The target is an XRE family transcriptional regulator from Limnoglobus roseus, possibly a single domain of it.

Target sequence: MAAEQFRVTFADKLTALRVESGLTPQQLADKTGVPLATIRRLEAGKNKRSPSWGLVVRLAAGVGVPCRVFSVCWEQEEQAGETR

Starting minibinder sequence: SPEERRAELIRRMNEELQPLLRQMLASGDPTLRADGRELADYVERNPDSEEAFEISLEDSQDLLEDAQ

Structure prediction before any mutation:
């Protein structure tokens, strides 16, 4: 079974990475400074437009990945991240 | 110029974002009011941030559009 739904790919990736990091949506909001309402809408796939560049960068940092992990959704400049 | 960008940011906050937040806060839908409060608090905590403005503007537009 192949689910090739590019329209919701960002939502699925964000949810999976957040869960893998052991974070609730509230904890991700606290960590990133992104409003909880924003995170909930993004994970539900209810946004009508692609997330802004700044939003992608903050969420990627919050879940500990470079923003290119979301590149299947859109081309984005890679953030120079600190490796731990 | 950085001062002109800041003045433009303040103007757009007052003219574009604040009316949307007021509309959310005046809604009869308690979920929409709660979301408006969260976004208003977010912008208040980040008054000079173009990023916070852009996130809040997109969210408020999207939330109001869904409610209609």
């Amino acid at each position: 079974m192949a689910a090739e739904q590019f329209r919701v790919t960002f939502a699925d990736k964000l949810t999976a990475l957040r869960v893998e990091s052991g974070l609730t949506p509230q904890q991700l909001a606290d960590k990133t400074g992104v409003p909880l309402a924003t995170i909930r809408r993004l994970e539900a796939g209810k946004n009508k437009r692609s997330p802004s560049w700044g939003l992608v960068v903050r969420l990627a940092a919050g879940v500990g990945v470079p923003c290119r992990v979301f590149s299947v959704c859109w081309e984005q400049e890679e953030q120079a991240g600190e490796t731990r | 110029s950085p001062e002109e960008r800041r003045a433009e940011l303040i103007r757009r906050m007052n003219e574009e974002l604040q009316p949307l937040l007021r509309q959310m806060l005046a809604s009869g839908d308690p979920t929409l009011r709660a979301d408006g409060r969260e976004l208003a608090d977010y912008v208040e905590r980040n008054p000079d941030s173009e990023e916070a403005f852009e996130i809040s503007l997109e969210d408020s537009q999207d939330l109001l559009e869904d409610a209609q």

All structures and binding effects described here are predicted by computation, and none has been measured in a laboratory.

The first mutant, L63T in the binder's third helix, is predicted to weaken binding. The leucine rests against target R41, whereas with threonine the binder cannot be placed reliably on the target. An arginine offers a long hydrocarbon stem for packing, which the shorter, more polar threonine may cover poorly.

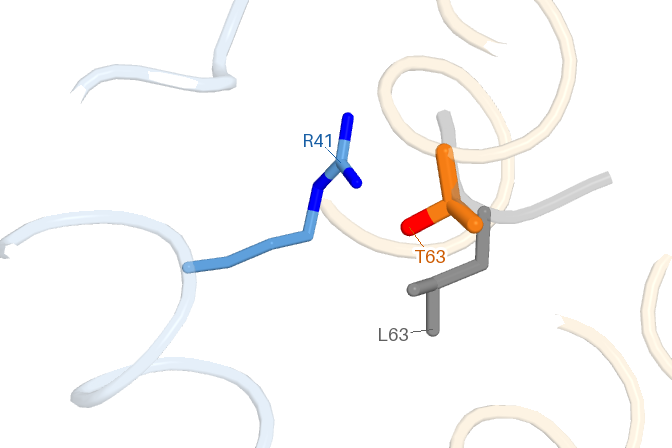
Binder edit L63T beside target R41, with the old side chain in gray, the new one in orange and the target in blue. The close-ups each come from a single predicted structure, whose polar contacts are dashed; the text counts only contacts that most of the models share.

With E38M, in the binder's second helix, computed binding goes down. The glutamate lies against target P35 and L36 and forms a hydrogen bond to the L36 backbone. Methionine has a similar reach but no carboxylate to accept that bond, which may be why this mutant has no dependable bound arrangement.

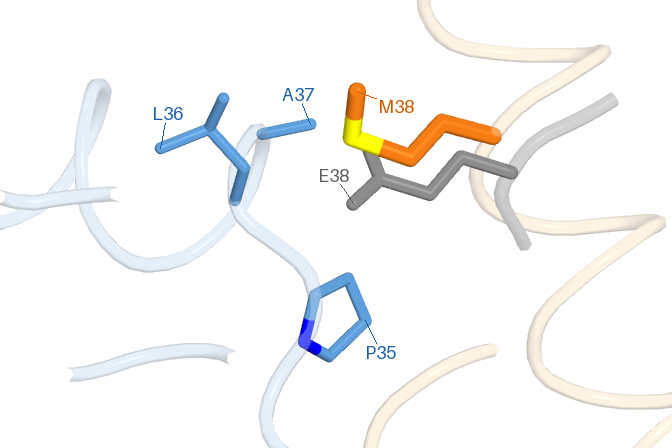
Binder edit E38M with target P35, L36 and A37.

Combining E38L with D66N makes the modelled interaction weaker. These edits remove both the carboxylate that bonds to the backbone of target L36 and the one, in the third helix, that forms salt bridges with target R41 and K48. The binder's placement becomes uncertain, and either loss could contribute.

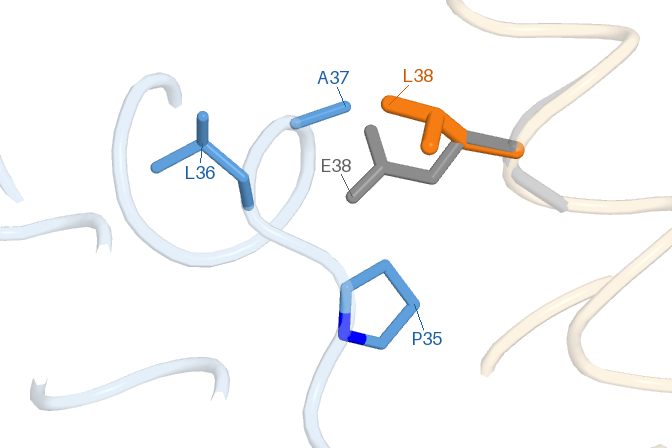
Binder edit E38L, overlaid on the parent sequence's pose, with target P35, L36 and A37.

R45E, in the second helix, is predicted to be harmless but brings no gain. The arginine only grazes target G33, and the glutamate makes no lasting contact at all. The position seems too peripheral for a charge reversal to matter, and the edit is not kept.

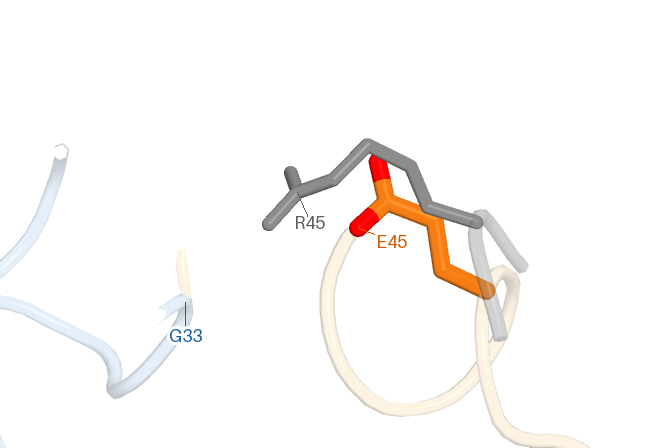
Binder edit R45E near target G33.

The E38I mutant is predicted to weaken binding. The glutamate's contacts with target P35 and L36 give way to a poorly defined complex. Isoleucine, like methionine and leucine, cannot reproduce the hydrogen bond to the target backbone, suggesting that nonpolar packing is not enough here. The starting design remains the parent sequence.

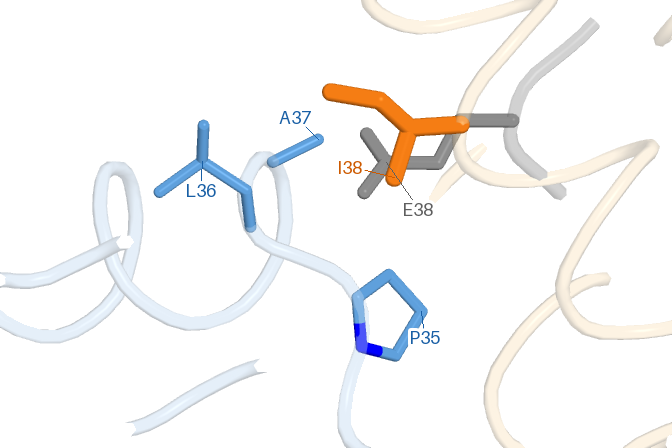
Binder edit E38I with target P35, L36 and A37.

D59T, in the third helix, is predicted to strengthen binding greatly. The aspartate touches target T38 and hydrogen-bonds to it; threonine preserves both interactions and also meets target A37. Elsewhere, binder I55 gains contact with target P35, binder D62 forms a salt bridge with target R49, and binder E65 reaches target K48. Threonine probably suits this patch because its hydroxyl supplies the bond without burying a charge, while its methyl group complements small, uncharged neighbours. This mutant becomes the parent sequence.

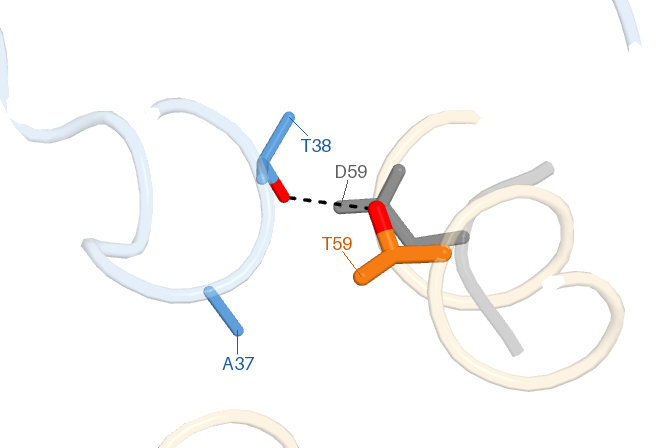
Binder edit D59T against target A37 and T38.

Computed binding stays about level with D62E, in the third helix. The aspartate forms salt bridges with target R41 and R49. The longer glutamate keeps the R41 bridge, reaches target N47 and K48, and bonds to the K48 backbone, but the R49 bridge disappears, as does a hydrogen bond from binder Q61 to that arginine. Gains and losses appear to cancel, and the parent sequence is unchanged.

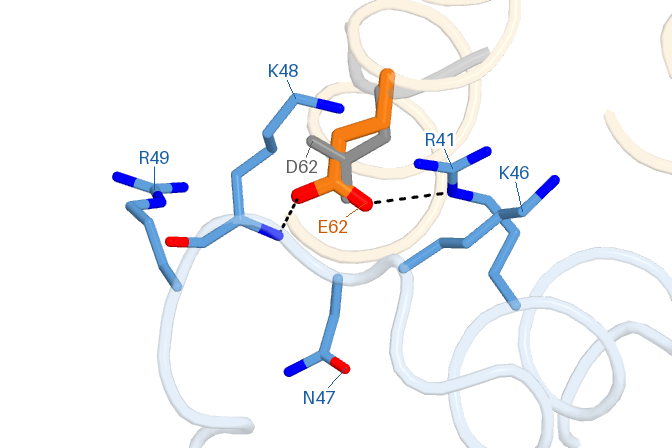
Binder edit D62E with target R41, K46, N47, K48 and R49.

L63M is predicted to be harmful. Methionine lies against target R41 as leucine does, but binder Q61 and D62 lose their polar links to target R49, and binder E65 parts from target K48. The local contact does not explain the decline, although the more flexible side chain may support this end of the helix less well.

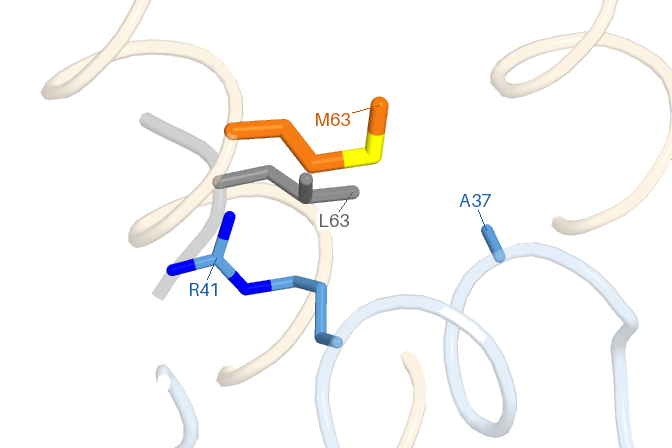
Binder edit L63M with target A37 and R41.

The modelled interaction changes little with D66Q, which is not carried forward. Salt bridges to target R41 and K48 are exchanged for contact with target K46. Target R41 also gains binder T59 as a neighbour while losing binder L63, and binder Q61 loses its bond to target R49. A negative charge at binder position 66 thus appears dispensable.

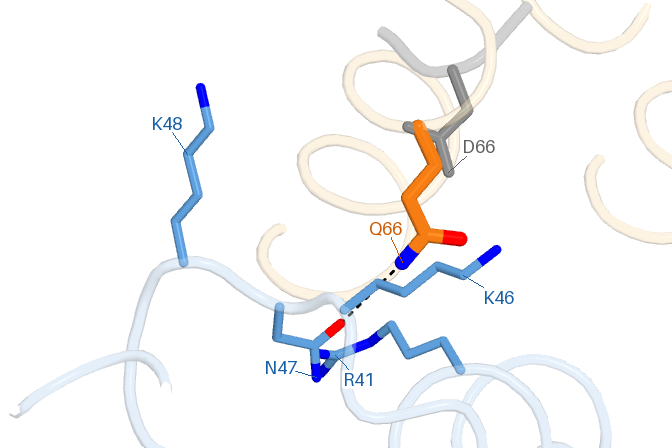
Binder edit D66Q with target R41, K46, N47 and K48.

When I55F and E58Q are made together in the third helix, computed binding goes down sharply. The isoleucine sits against target P35 and T38; phenylalanine keeps P35 but leaves T38 for target G54, L55 and R58. Binder position 58 only brushes target R49 in either form. Binder Y42 gains a bond to the backbone of target G33, while binder E38, Q61 and E65 each lose a contact. The bulky ring may shift the binder, but the two edits cannot be separated.

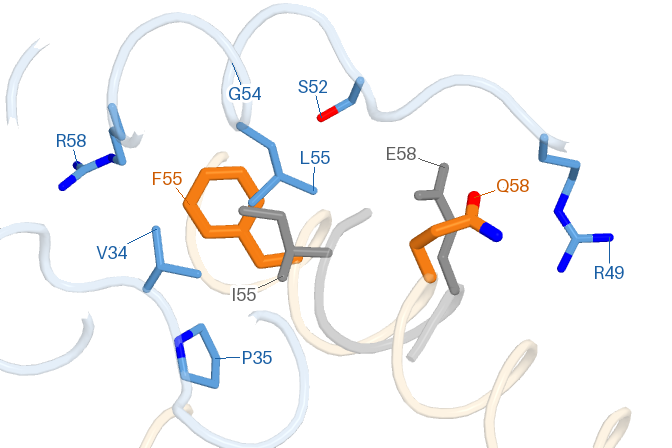
Binder edits I55F and E58Q with target residues including P35, R49, G54, L55 and R58.

With E58F and D62E together, computed binding goes up sharply. Where binder E58 hardly reaches target R49, phenylalanine settles against target T38, L42, R49 and P51. Binder E62 retains the salt bridges to target R41 and R49, adds a backbone hydrogen bond with R41, and lies along the target's N47 to R49 loop, bonding to the backbone of K48 and R49. Binder E65 loses touch with target K48.

Since D62E alone changes little in the same parent sequence, the phenylalanine appears to make the difference, probably by covering nonpolar surface, though it may need the glutamate's help. Both edits are carried forward.

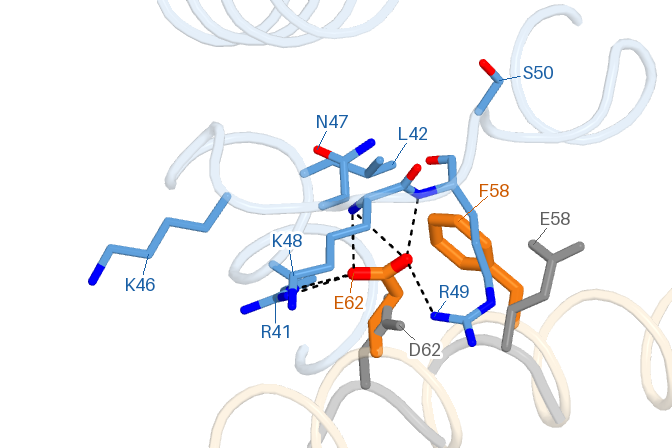
Binder edits E58F and D62E with target R41, L42 and K46 through S50.

The double mutant R6E and Q61A is predicted to weaken binding. Binder position 6, in the first helix, has no persistent target contact before or after. Q61, in the third, lies against target R49 and hydrogen-bonds to it, whereas alanine scarcely reaches it. That loss is a plausible cause, but an indirect effect of the charge reversal cannot be excluded.

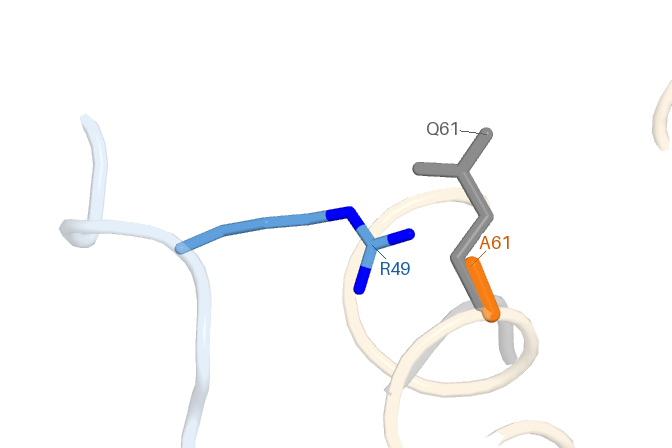
Binder edit Q61A beside target R49.

D66L is predicted to be helpful and enters the parent sequence. The aspartate contacts target R41 through packing and a salt bridge, while leucine only skims it. Binder F58 trades target T38 for N47, and binder E62 loses its salt bridge and backbone bond with target R41. These changes are mostly losses and do not account for the improvement.

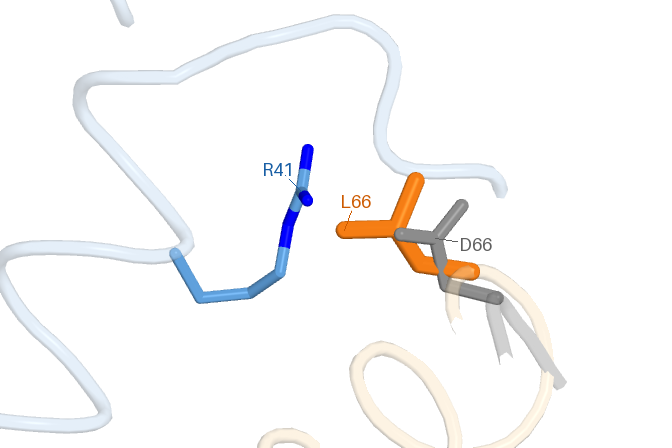
Binder edit D66L beside target R41.

The modelled interaction gets much weaker with Y42L, in the second helix. The tyrosine rests on target P35, and with leucine no trustworthy binding position emerges. Aromatic rings often stack well on proline, so the smaller, branched leucine may lack the flat face this contact needs; it also lacks the hydroxyl.

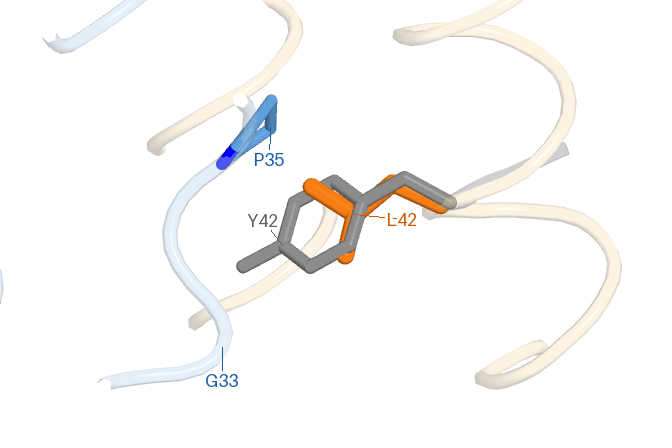
Binder edit Y42L with target G33 and P35.

Computed binding goes down with D35S, also in the second helix. In the parent sequence, the aspartate touches target A37 and forms a salt bridge with target R40, whereas serine keeps only a marginal contact with A37. Binder E62 gains polar links to target R41 and N47, and binder L66 meets R41, while binder F58 loses N47. These rearrangements apparently fail to repay the lost charge pair and packing.

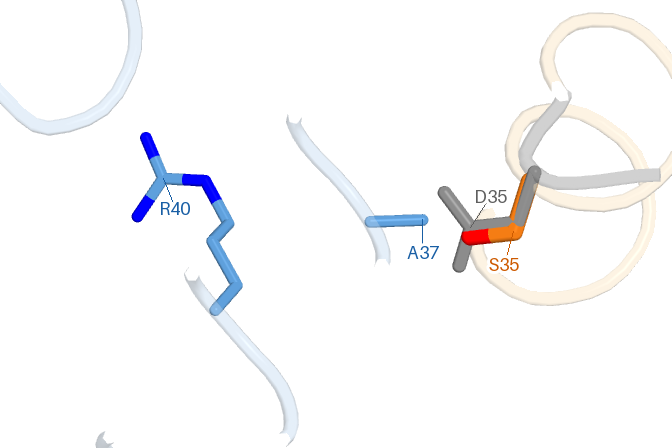
Binder edit D35S with target A37 and R40.

F58V paired with E62D is predicted to weaken binding greatly. The phenylalanine spans target L42, N47, R49, S50 and P51, of which valine reaches only R49. The aspartate pairs with target R41 and touches N47, but lacks the glutamate's R49 salt bridge and its bonds to the target's loop backbone. Both replacements seem too short for this loop, though their shares of the decline are unknown.

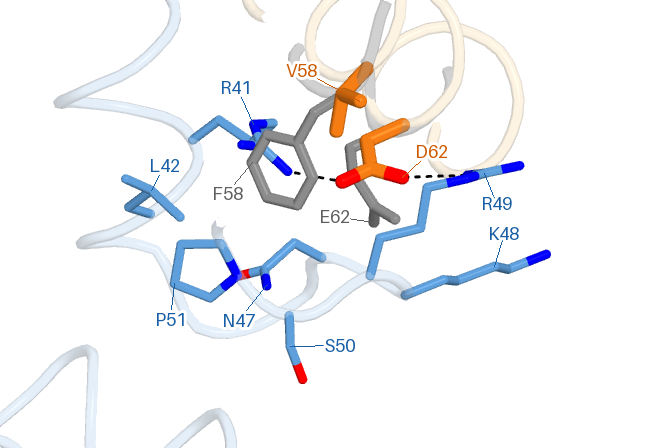
Binder edits F58V and E62D with target R41, L42 and N47 through P51.

F58D makes the modelled interaction far weaker. The ring's broad contact with target L42 and the loop shrinks to a glancing touch on target R49. Binder Q61 also stops packing against R49, and binder E62 loses its bond to that residue's backbone. This suggests that the ring both covers target surface and steadies its neighbours, which a small acid cannot do even beside an arginine.

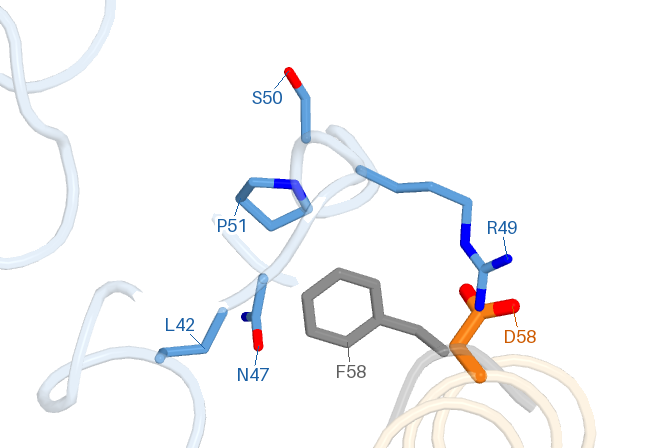
Binder edit F58D with target L42, N47, R49, S50 and P51.

D35W is predicted to be very harmful. The aspartate fits against target A37 and pairs with target R40, but the tryptophan mutant finds no well-defined place on the target. Like serine, tryptophan removes the charge, and its bulk may additionally crowd the target helix, which would explain the larger penalty.

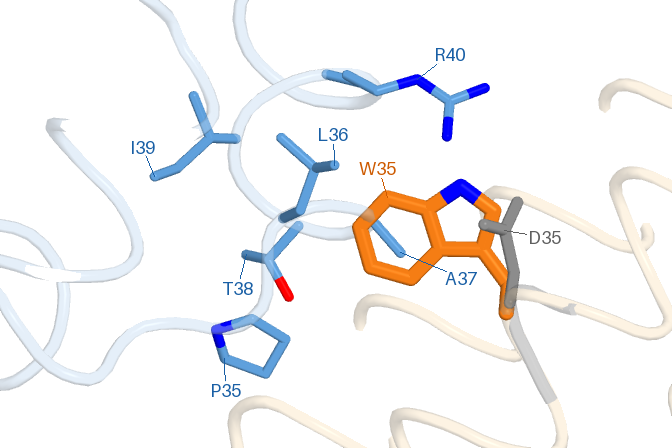
Binder edit D35W, overlaid on the parent sequence's pose, with target P35 through R40.

With E38K and Y42F, computed binding goes down steeply. In the parent sequence both binder residues touch target P35, and E38 bonds to the backbone of target L36 and A37; the mutant's bound geometry is unresolved. Lysine cannot accept such bonds and brings positive charge toward a basic surface, while phenylalanine keeps the ring but drops the hydroxyl. The other E38 mutants make lysine the likelier cause, although neither edit is tested alone.

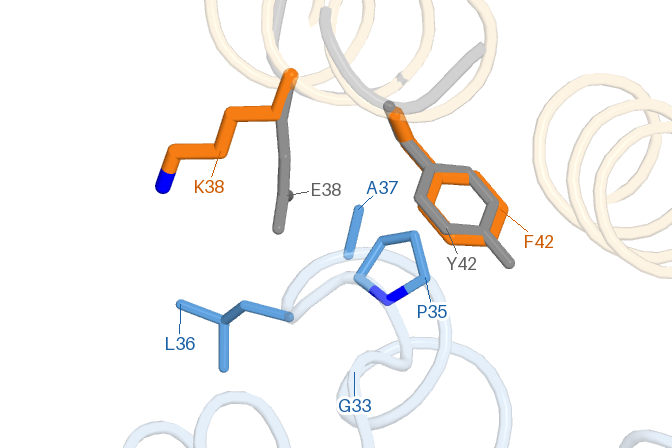
Binder edits E38K and Y42F, overlaid on the parent sequence's pose, with target G33, P35, L36 and A37.

The best design overall carries E58F, D59T, D62E and D66L. Its interface is modelled with confidence, and its predicted binding is far stronger than that of the starting design.

Final sequence: SPEERRAELIRRMNEELQPLLRQMLASGDPTLRADGRELADYVERNPDSEEAFEISLFTSQELLELAQ

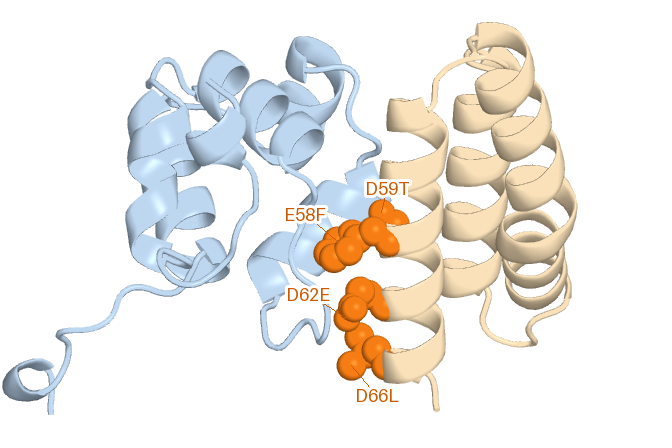
The final complex, with the target in pale blue, the binder in pale orange and side chains that differ from the start as orange spheres.

The predictions favor a binder that engages the target's P35 to L42 segment and its N47 to P51 loop with two helices. On the binder's second helix, they favor a small acid at position 35 facing target R40, a glutamate at 38 bonding to the backbone of target L36 and A37, and a tyrosine at 42 against target P35. On the third, they favor an aromatic ring at 58 across target L42 and the loop, a threonine at 59 for target A37 and T38, and, alongside the ring, a glutamate at 62 long enough to reach the loop backbone.

Binder L63 is preferred over threonine or methionine against target R41, and binder I55 and Q61 seem worth keeping, although their evidence comes from paired edits. Leucine is favored at binder position 66 without a clear structural reason. Binder L39, E51 and E65 contact target P35, R58 and R49 respectively, but remain untested.

The changes to avoid in the binder are replacing the acids at 35 and 38, removing the rings at 42 and 58, and adding bulk at 35 or possibly 55. Although the site is rich in arginine and lysine, computed binding rewards acids only at particular positions, and favors uncharged side chains at 58, 59 and 66.